# Shaping a minibinder for a YadA-like membrane anchor

A tryptophan closes the target's chain, its broad ring sitting at the end of a strand rich in leucine, alanine and glycine. The target is a trimeric autotransporter adhesin YadA-like C-terminal membrane anchor domain-containing protein from an unclassified Mesorhizobium, possibly just one domain of it. The binder is a 79-residue miniprotein. All structures and binding outcomes here come from computation, and none is measured.

Target sequence: MAPAISPHRASTSVRSPGWTTVSARSKMVLATSTAASIEGTAMALAMAGGSLPADKNFAVSINWGTFEGQNAFAGTAHARLTDNLFINGGVGVGASDHTVGGRAGLMLAW

Starting binder: DHNAKRFVEAFLLAFENFFLLVKYMEKKFPGSKNNVLRVEVEPFEGKVLIGLILESDEGRIEKTYSPEEFREFIERLKN

This is the structural model for those sequences.
């Protein structure tokens, strides 16, 4: 008999399926506890780098992340689509295993 | 592959329904100033995670969804 991914139903979170404040990073760490997990954390740090200067419409960055002896690199881009709407994306690679990850985001500010 | 499709589908779902997310934000922080609504999509261990961040002068709300949970959330906003 295989246990569920969580011994408690999907509702092991106290409130709702969407509740988890430190959520994505905490889930990543809890799901694995290996050198690959540490490298994934370094990759997330690298992909979180970069920003768009206030007076520019497009920026690209190359970032380096390190965590507990593991390293990763990422290329990130940020663009202004309108005065209030922004898009971003990135691709990361772990230095040891060459695992590839990606991310994308939308932002509206007013 | 399958995760790439789920990644793109989640991103498009957020984009197609962005107006609903703005209404949701305004309901949570009525009349607030310096508002930021963000949706982040990222893969993790063969899964896709969607982060929804609502931030204003009045506070901050952050939620994480699976693609199925996010679709259910969007459908609930339509009703």
């Amino acid at each position: 008999m295989a246990p569920a991914i969580s011994p408690h139903r999907a509702s092991t979170s106290v409130r709702s399926p969407g509740w988890t404040t430190v959520s994505a990073r905490s889930k990543m760490v809890l799901a694995t506890s290996t050198a690959a997990s540490i490298e994934g954390t370094a990759m997330a740090l690298a992909m979180a780098g970069g920003s768009l200067p206030a007076d520019k419409n497009f920026a690209v960055s190359i970032n380096w992340g390190t965590f507990e002896g593991q390293n990763a690199f990422a290329g990130t881009a940020h663009a202004r689509l309108t005065d209030n709407l922004f898009i971003n994306g990135g691709v990361g690679v772990g230095a040891s295993d060459h695992t590839v990850g990606g991310r994308a985001g939308l932002m509206l500010a007013w | 592959d399958h995760n790439a499709k789920r990644f793109v589908e989640a991103f498009l779902l957020a984009f197609e329904n962005f107006f609903l997310l703005v209404k949701y934000m305004e309901k949570k922080f009525p009349g607030s100033k310096n508002n930021v609504l963000r949706v982040e999509v990222e893969p993790f261990e063969g899964k896709v995670l969607i982060g929804l961040i609502l931030e204003s002068d009045e506070g901050r709300i952050e939620k994480t969804y699976s693609p199925e949970e996010f679709r259910e959330f969007i459908e609930r906003l339509k009703n």

Each variant is made from the working design, the best so far, and replaces it only when predicted to bind better. Substitutions are always in the binder.

## 1. Positions 35 and 45

What do N to V at position 35 and E to Y at position 45 do to the interaction? They are predicted to loosen it greatly. Binder N35, on the first strand, pairs its backbone with target W110, while loop residue E45 hydrogen-bonds to target T32. The variant finds no reliable placement, and either substitution could be responsible.

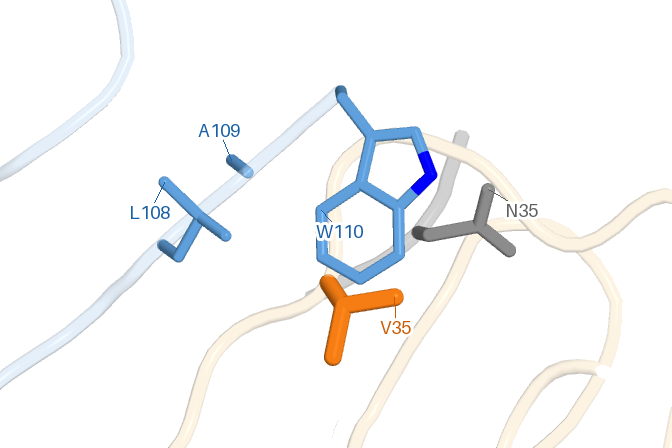
N to V at position 35, overlaid on the earlier pose near target L108, A109 and W110, with the old side chain gray, the new one orange and the target blue. These views use one predicted model apiece and draw its polar contacts as dashes; the text goes by what most predictions agree on, which may be fewer bonds.

## 2. Position 18

Is it true that F to R at position 18 leaves binding about equal? No, this variant is predicted to bind better and becomes the working design. On the first helix, phenylalanine touches target L106 and L108, whereas arginine lies against L85 and L108. The binder resettles, bringing its L37 and V39 against target L108 and L106, though its F11 leaves L106. Arginine's long stem may cover the leucines while its charged tip stays in water.

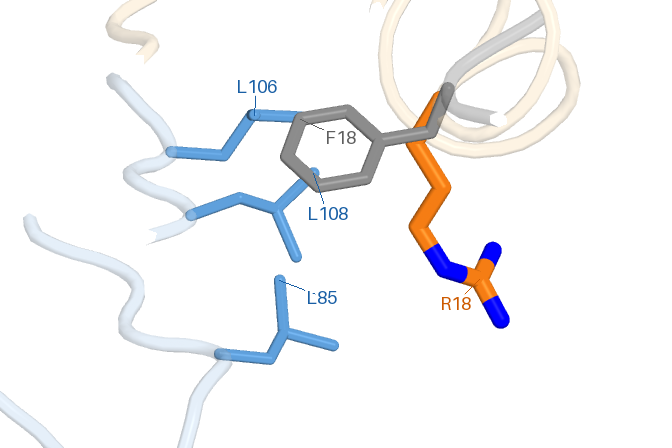
F to R at position 18, with target L85, L106 and L108.

## 3. Positions 38 and 44

Do R to E at position 38 and F to R at position 44 impair binding? No, predicted binding is left intact. Strand position 38 trades contact with target M107 for a salt bridge to target R25, which binder E40 also reaches. Position 44 keeps target V29 and adds T32. The new charge pairs bring no net gain.

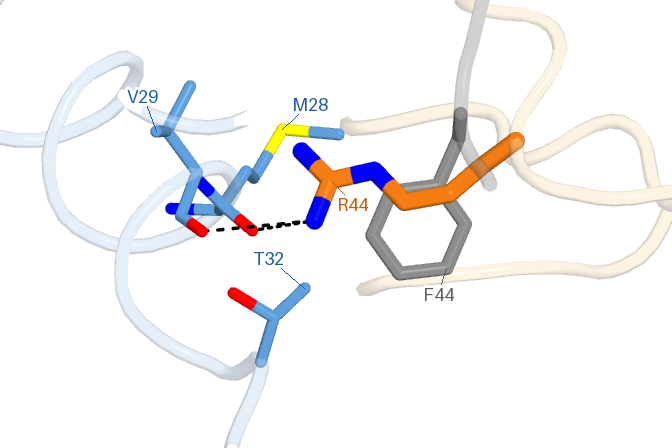
F to R at position 44, with target M28, V29 and T32.

## 4. Positions 36 and 74

With V to T at position 36 and I to V at position 74, is binding stronger or weaker? Neither; it is computed to be about equal. Threonine, similar in shape to valine, rests on target A109 instead of M107. Position 74, in the second helix, has no lasting target contact with either residue.

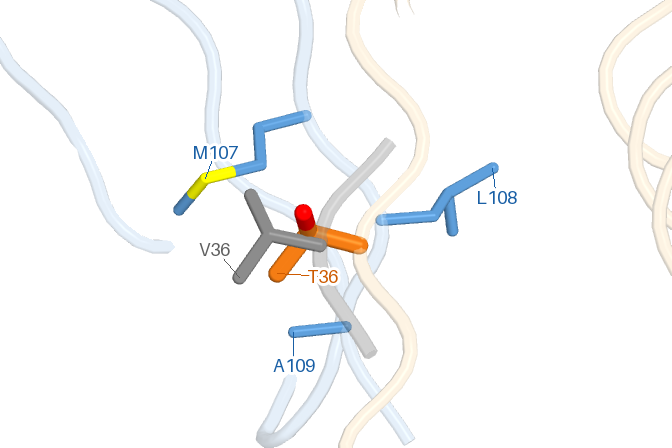
V to T at position 36, with target M107, L108 and A109.

## 5. Position 35

Is N to A at position 35 bad news? Yes, predicted binding weakens. Alanine keeps the backbone pairing and contact with target W110, but cannot make asparagine's side-chain hydrogen bond to that residue's backbone. The loss may reflect that bond, or simply too little side chain beside the ring.

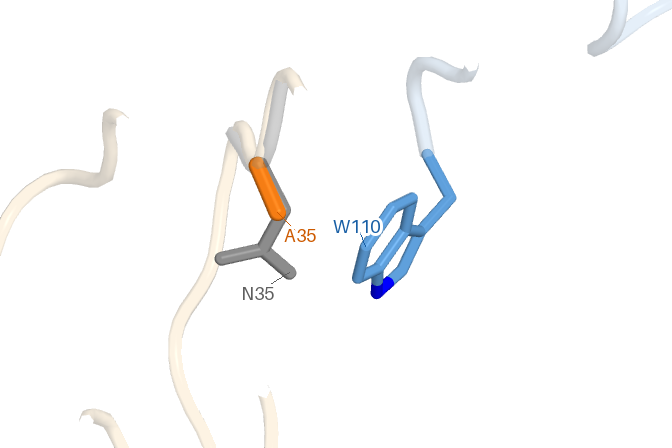
N to A at position 35 beside target W110, with the old binder overlaid on the new pose.

## 6. Positions 36 and 42

Are V to T at position 36 and E to R at position 42 favorable? The prediction is neutral. Position 36 leaves target M107 and only grazes L108 and A109. Reversing the charge at strand position 42 exchanges a salt bridge with target R25 for faint contact with M47, G102 and R103, so that bridge seems dispensable.

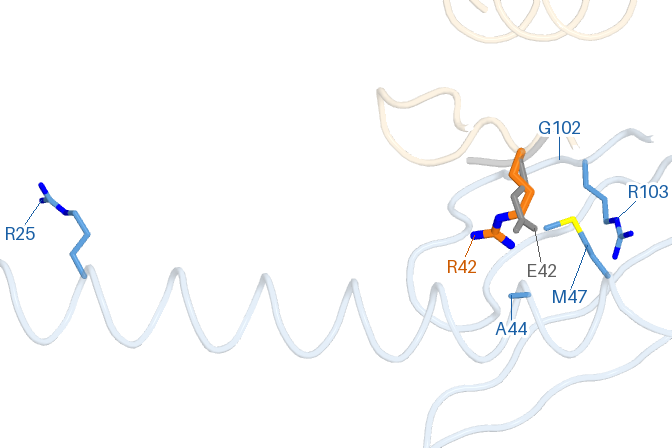
E to R at position 42, with target R25, A44, M47, G102 and R103.

## 7. Positions 44 and 64

How do F to Y at position 44 and T to E at position 64 affect the interaction? It is predicted to hold steady. As the binder moves, the ring at 44 goes from target V29 to K27, and its new hydroxyl finds no partner. Position 64, on the third strand, now brushes target V22 and A24.

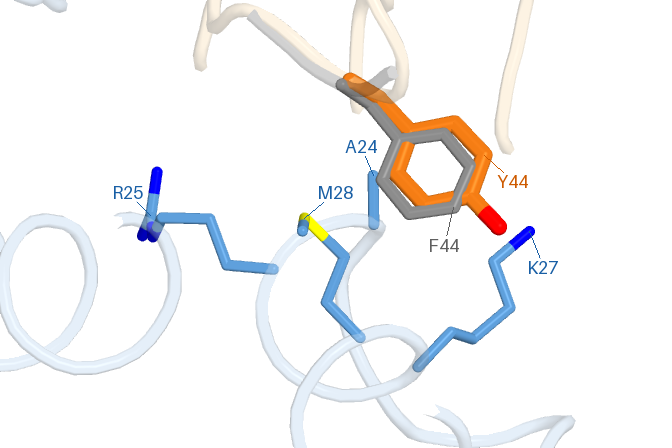
F to Y at position 44 near target A24, R25, K27 and M28, with the old binder overlaid on the new pose.

## 8. Position 37

Does the variant with L to D at position 37 bind about as well as the working design? No, it is predicted to bind far worse, with no dependable bound structure. Leucine pairs its backbone with target L108 and nestles against L108 and W110. A short, charged side chain probably cannot give up its water to sit among these greasy neighbors.

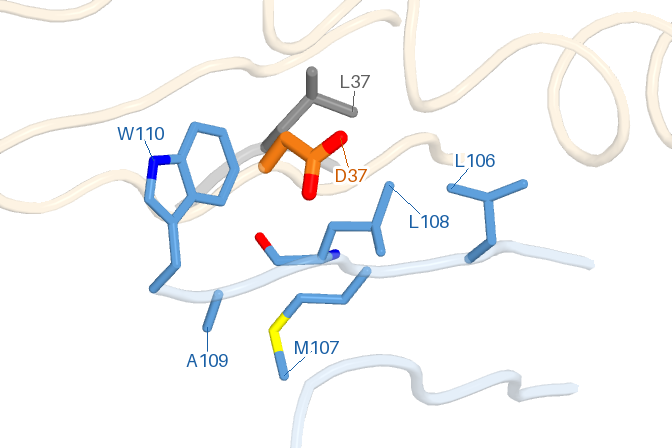
L to D at position 37, overlaid on the earlier pose beside target L106 through W110.

## 9. Position 43

Does P to F at position 43 impair binding? No, it improves predicted binding and is carried forward. Proline touches target G102 but has no backbone NH to donate. Phenylalanine forms a backbone hydrogen bond with G102 and lies over G101, which plausibly helps by extending the strand pairing. The binder also shifts, setting its F44 against G40 and M43 in a target helix.

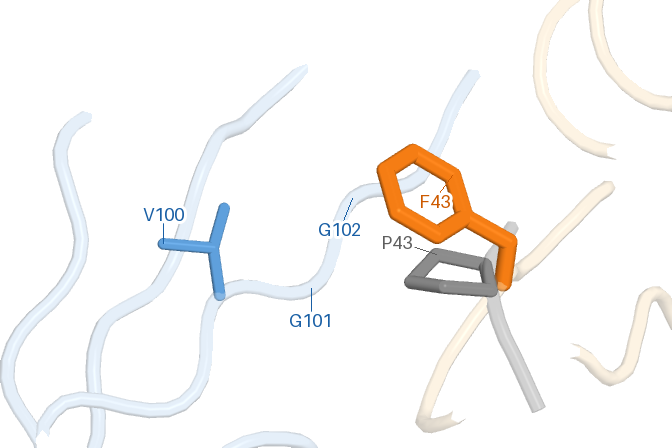
P to F at position 43, with target V100, G101 and G102.

## 10. Position 3

Does N to E at position 3 make binding stronger or weaker? Neither, according to the prediction. This position at the start of the first helix stays clear of the target. A change in placement brings binder E62 against target K27, without evident benefit.

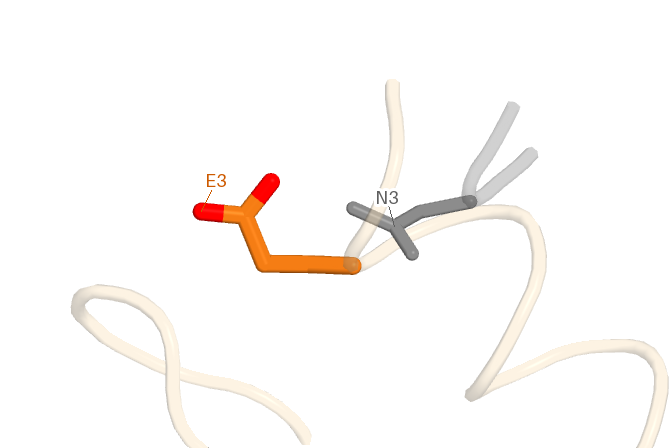
N to E at position 3, with no target residue close enough to be drawn.

## 11. Position 47

Is K to I at position 47 bad news for the binder? It is predicted to be neither good nor bad. Lysine on the second strand makes no lasting target contact, and isoleucine only skims target T32, probably burying too little surface to matter.

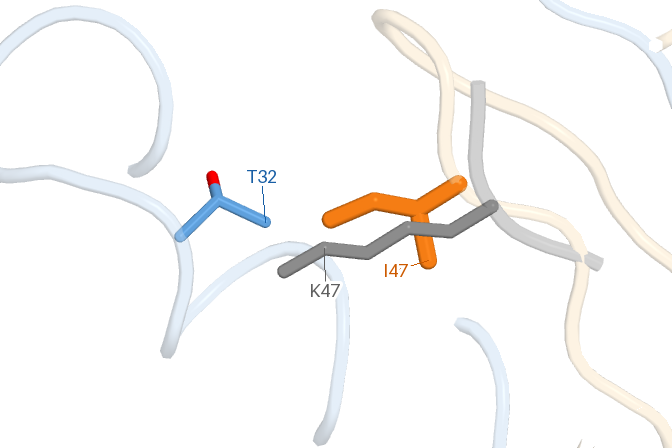
K to I at position 47, with target T32.

## 12. Position 14

Is A to M at position 14 a favorable change? It comes out neutral in the model. Alanine on the first helix grazes target L106, and the longer methionine still only brushes G105 and L106. Binder E40 and V41 settle against target G105 and A104, with no overall gain.

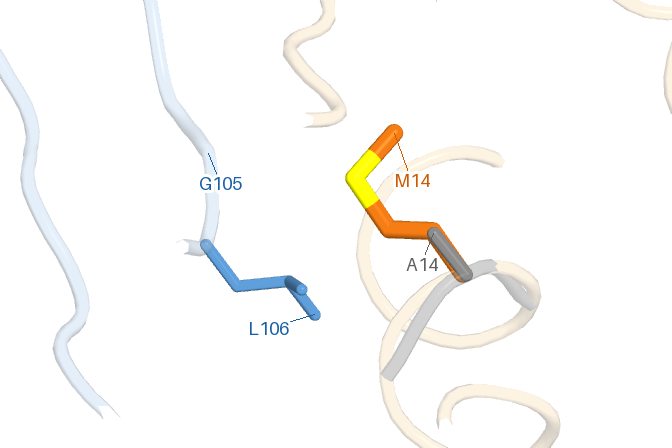
A to M at position 14 near target G105 and L106, with the old binder overlaid on the new pose.

## 13. Positions 47 and 76

What do K to I at position 47 and R to K at position 76 do to the interaction? Nothing notable is predicted. Neither position holds the target before or after, and the second-helix substitution at 76 preserves the charge.

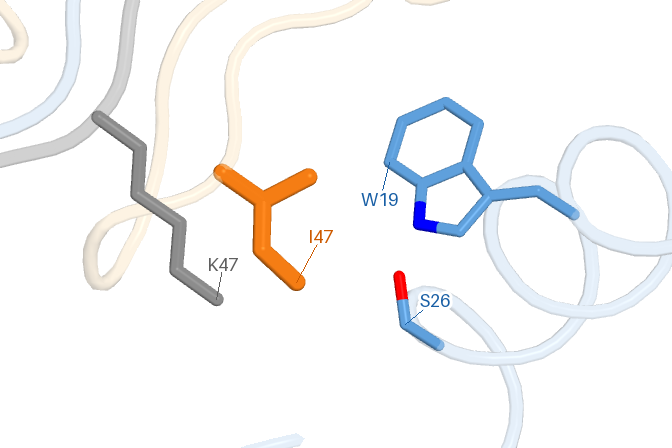
K to I at position 47, with target W19 and S26.

## 14. Positions 15 and 38

Is it true that F to D at position 15 and R to F at position 38 leave binding about equal? No, the variant is predicted to bind worse. Binder F15 reaches from the first helix to target L81, L85 and L106, all of which aspartate abandons. Binder F7 and F11 lose contacts too, although position 38 spreads from target M107 onto G105 and L106. Uncovering the leucines is a likely cost, but the two substitutions are not separated.

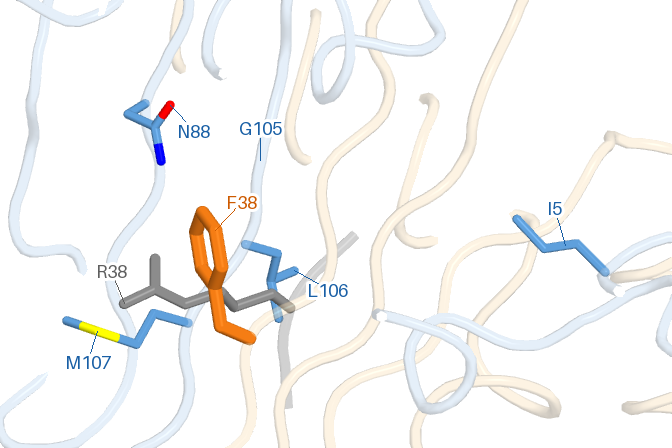
R to F at position 38, with target I5, N88, G105, L106 and M107.

## 15. Position 35

Does N to L at position 35 impair binding? No, predicted binding is preserved. Leucine keeps the backbone pairing and the contact with target W110. It resembles asparagine in size and branching, so its success where alanine falls short suggests that shape matters more here than polarity.

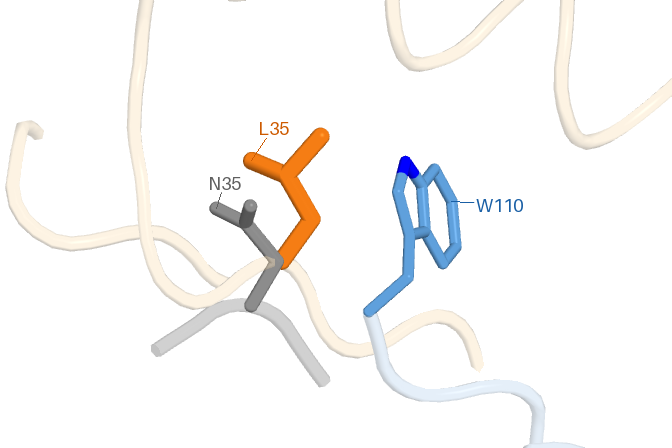
N to L at position 35, with target W110.

## 16. Positions 34 and 38

With N to I at position 34 and R to L at position 38, is binding stronger or weaker? Weaker, in the prediction. Loop position 34 goes from grazing target W110 to lying against it and hydrogen-bonding through its own backbone. Position 38 stays on target M107, and binder F11 gains target L106. These contacts do not explain the decline.

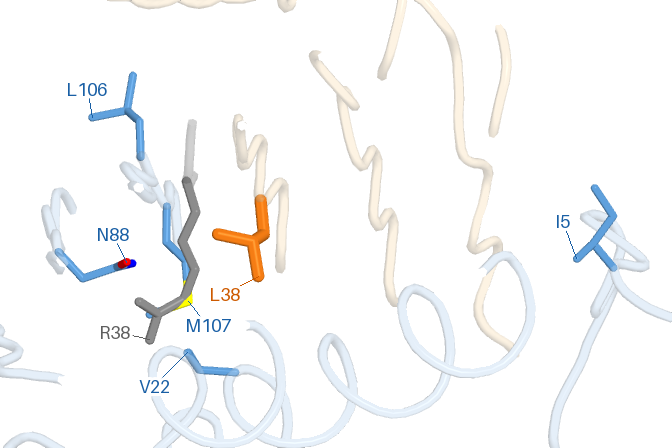
R to L at position 38, with target I5, V22, N88, L106 and M107.

## 17. Positions 43 and 44

Are F to I at position 43 and F to Y at position 44 bad news? No, they improve predicted binding, and both join the working design. Isoleucine keeps the backbone bond to target G102 and rests on it instead of G101. Tyrosine retains target G40, M43 and T99 and adds hydrogen bonds to S37 and E39. Binder E40 and E42 now form salt bridges with target R103, and E40 bonds to target N88.

The hydroxyl has partners it lacked in variant 7, which may help, but neither substitution can take sole credit.

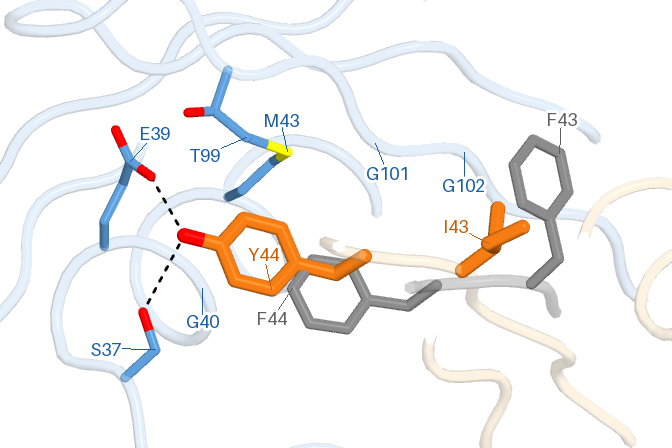
F to I at position 43 and F to Y at position 44, with target S37, E39, G40, M43, T99, G101 and G102.

## 18. Position 35

Is N to F at position 35 favorable? No, it is predicted to be strongly unfavorable. Backbone pairing and contact with target W110 survive, but the side-chain hydrogen bond goes. The binder also moves, pulling its F15 off target L81 and L85 and toward L108. Since leucine is tolerated here, the ring's bulk is a likelier cause than the missing bond.

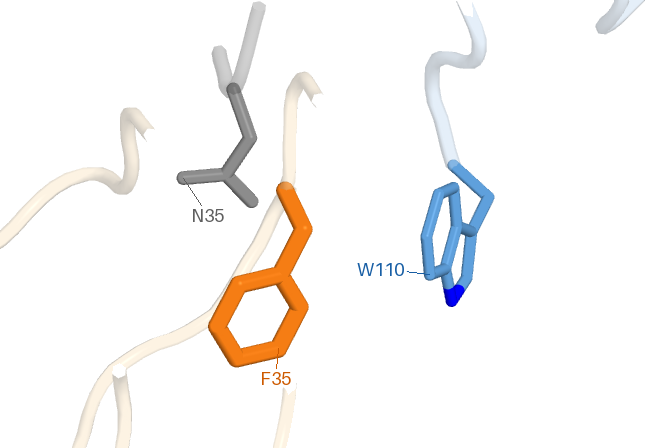
N to F at position 35, with target W110.

## 19. Position 55

What does E to L at position 55 do to the interaction? It is predicted to stay much the same. This second-strand position has no lasting target contact either way. Elsewhere, binder Y44 gains target A36, while binder R38 approaches the like-charged target R103.

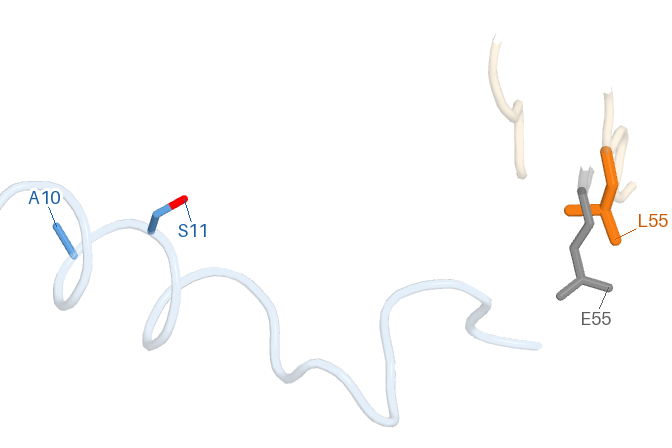
E to L at position 55, with target A10 and S11.

## What the predictions favor

The best design is variant 17, predicted to bind far better than the start, with a confidently modelled interface. Its net substitutions are F to R at position 18, P to I at position 43 and F to Y at position 44.

Final binder: DHNAKRFVEAFLLAFENRFLLVKYMEKKFPGSKNNVLRVEVEIYEGKVLIGLILESDEGRIEKTYSPEEFREFIERLKN

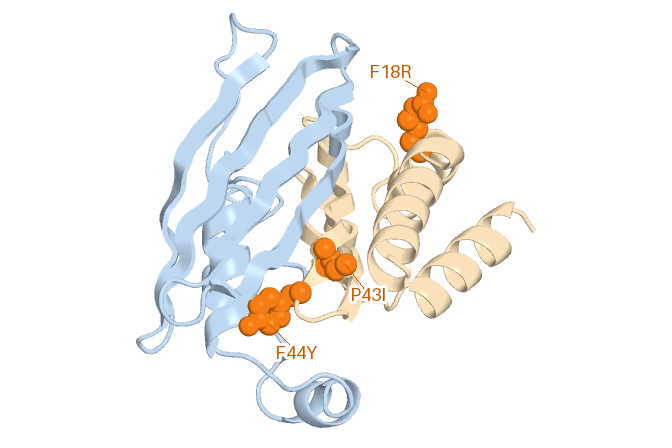
The final complex, with the target pale blue, the binder pale orange and side chains that differ from the start as orange spheres.

The predictions favor a binder strand whose positions 35, 37, 39, 41 and 43 pair with the target's backbone from W110 to G102. Position 35 suits a mid-sized asparagine or leucine, 37 a hydrophobic leucine, and 43 a residue with a free backbone NH. Binder E40 and E42 complement target R103, and binder Y44 offers both a ring and a hydroxyl near target S37 and E39.

On the binder's helix, F7, F11 and F15 cover the target's strands, R18 lies along its leucines, and V22 and M25 meet target W110.

The models argue against aspartate at 37, proline at 43, and alanine or phenylalanine at 35. Aspartate at 15 and hydrophobic residues at 38 are also suspect, though tested only in pairs. Substitutions away from the interface bring no predicted gain.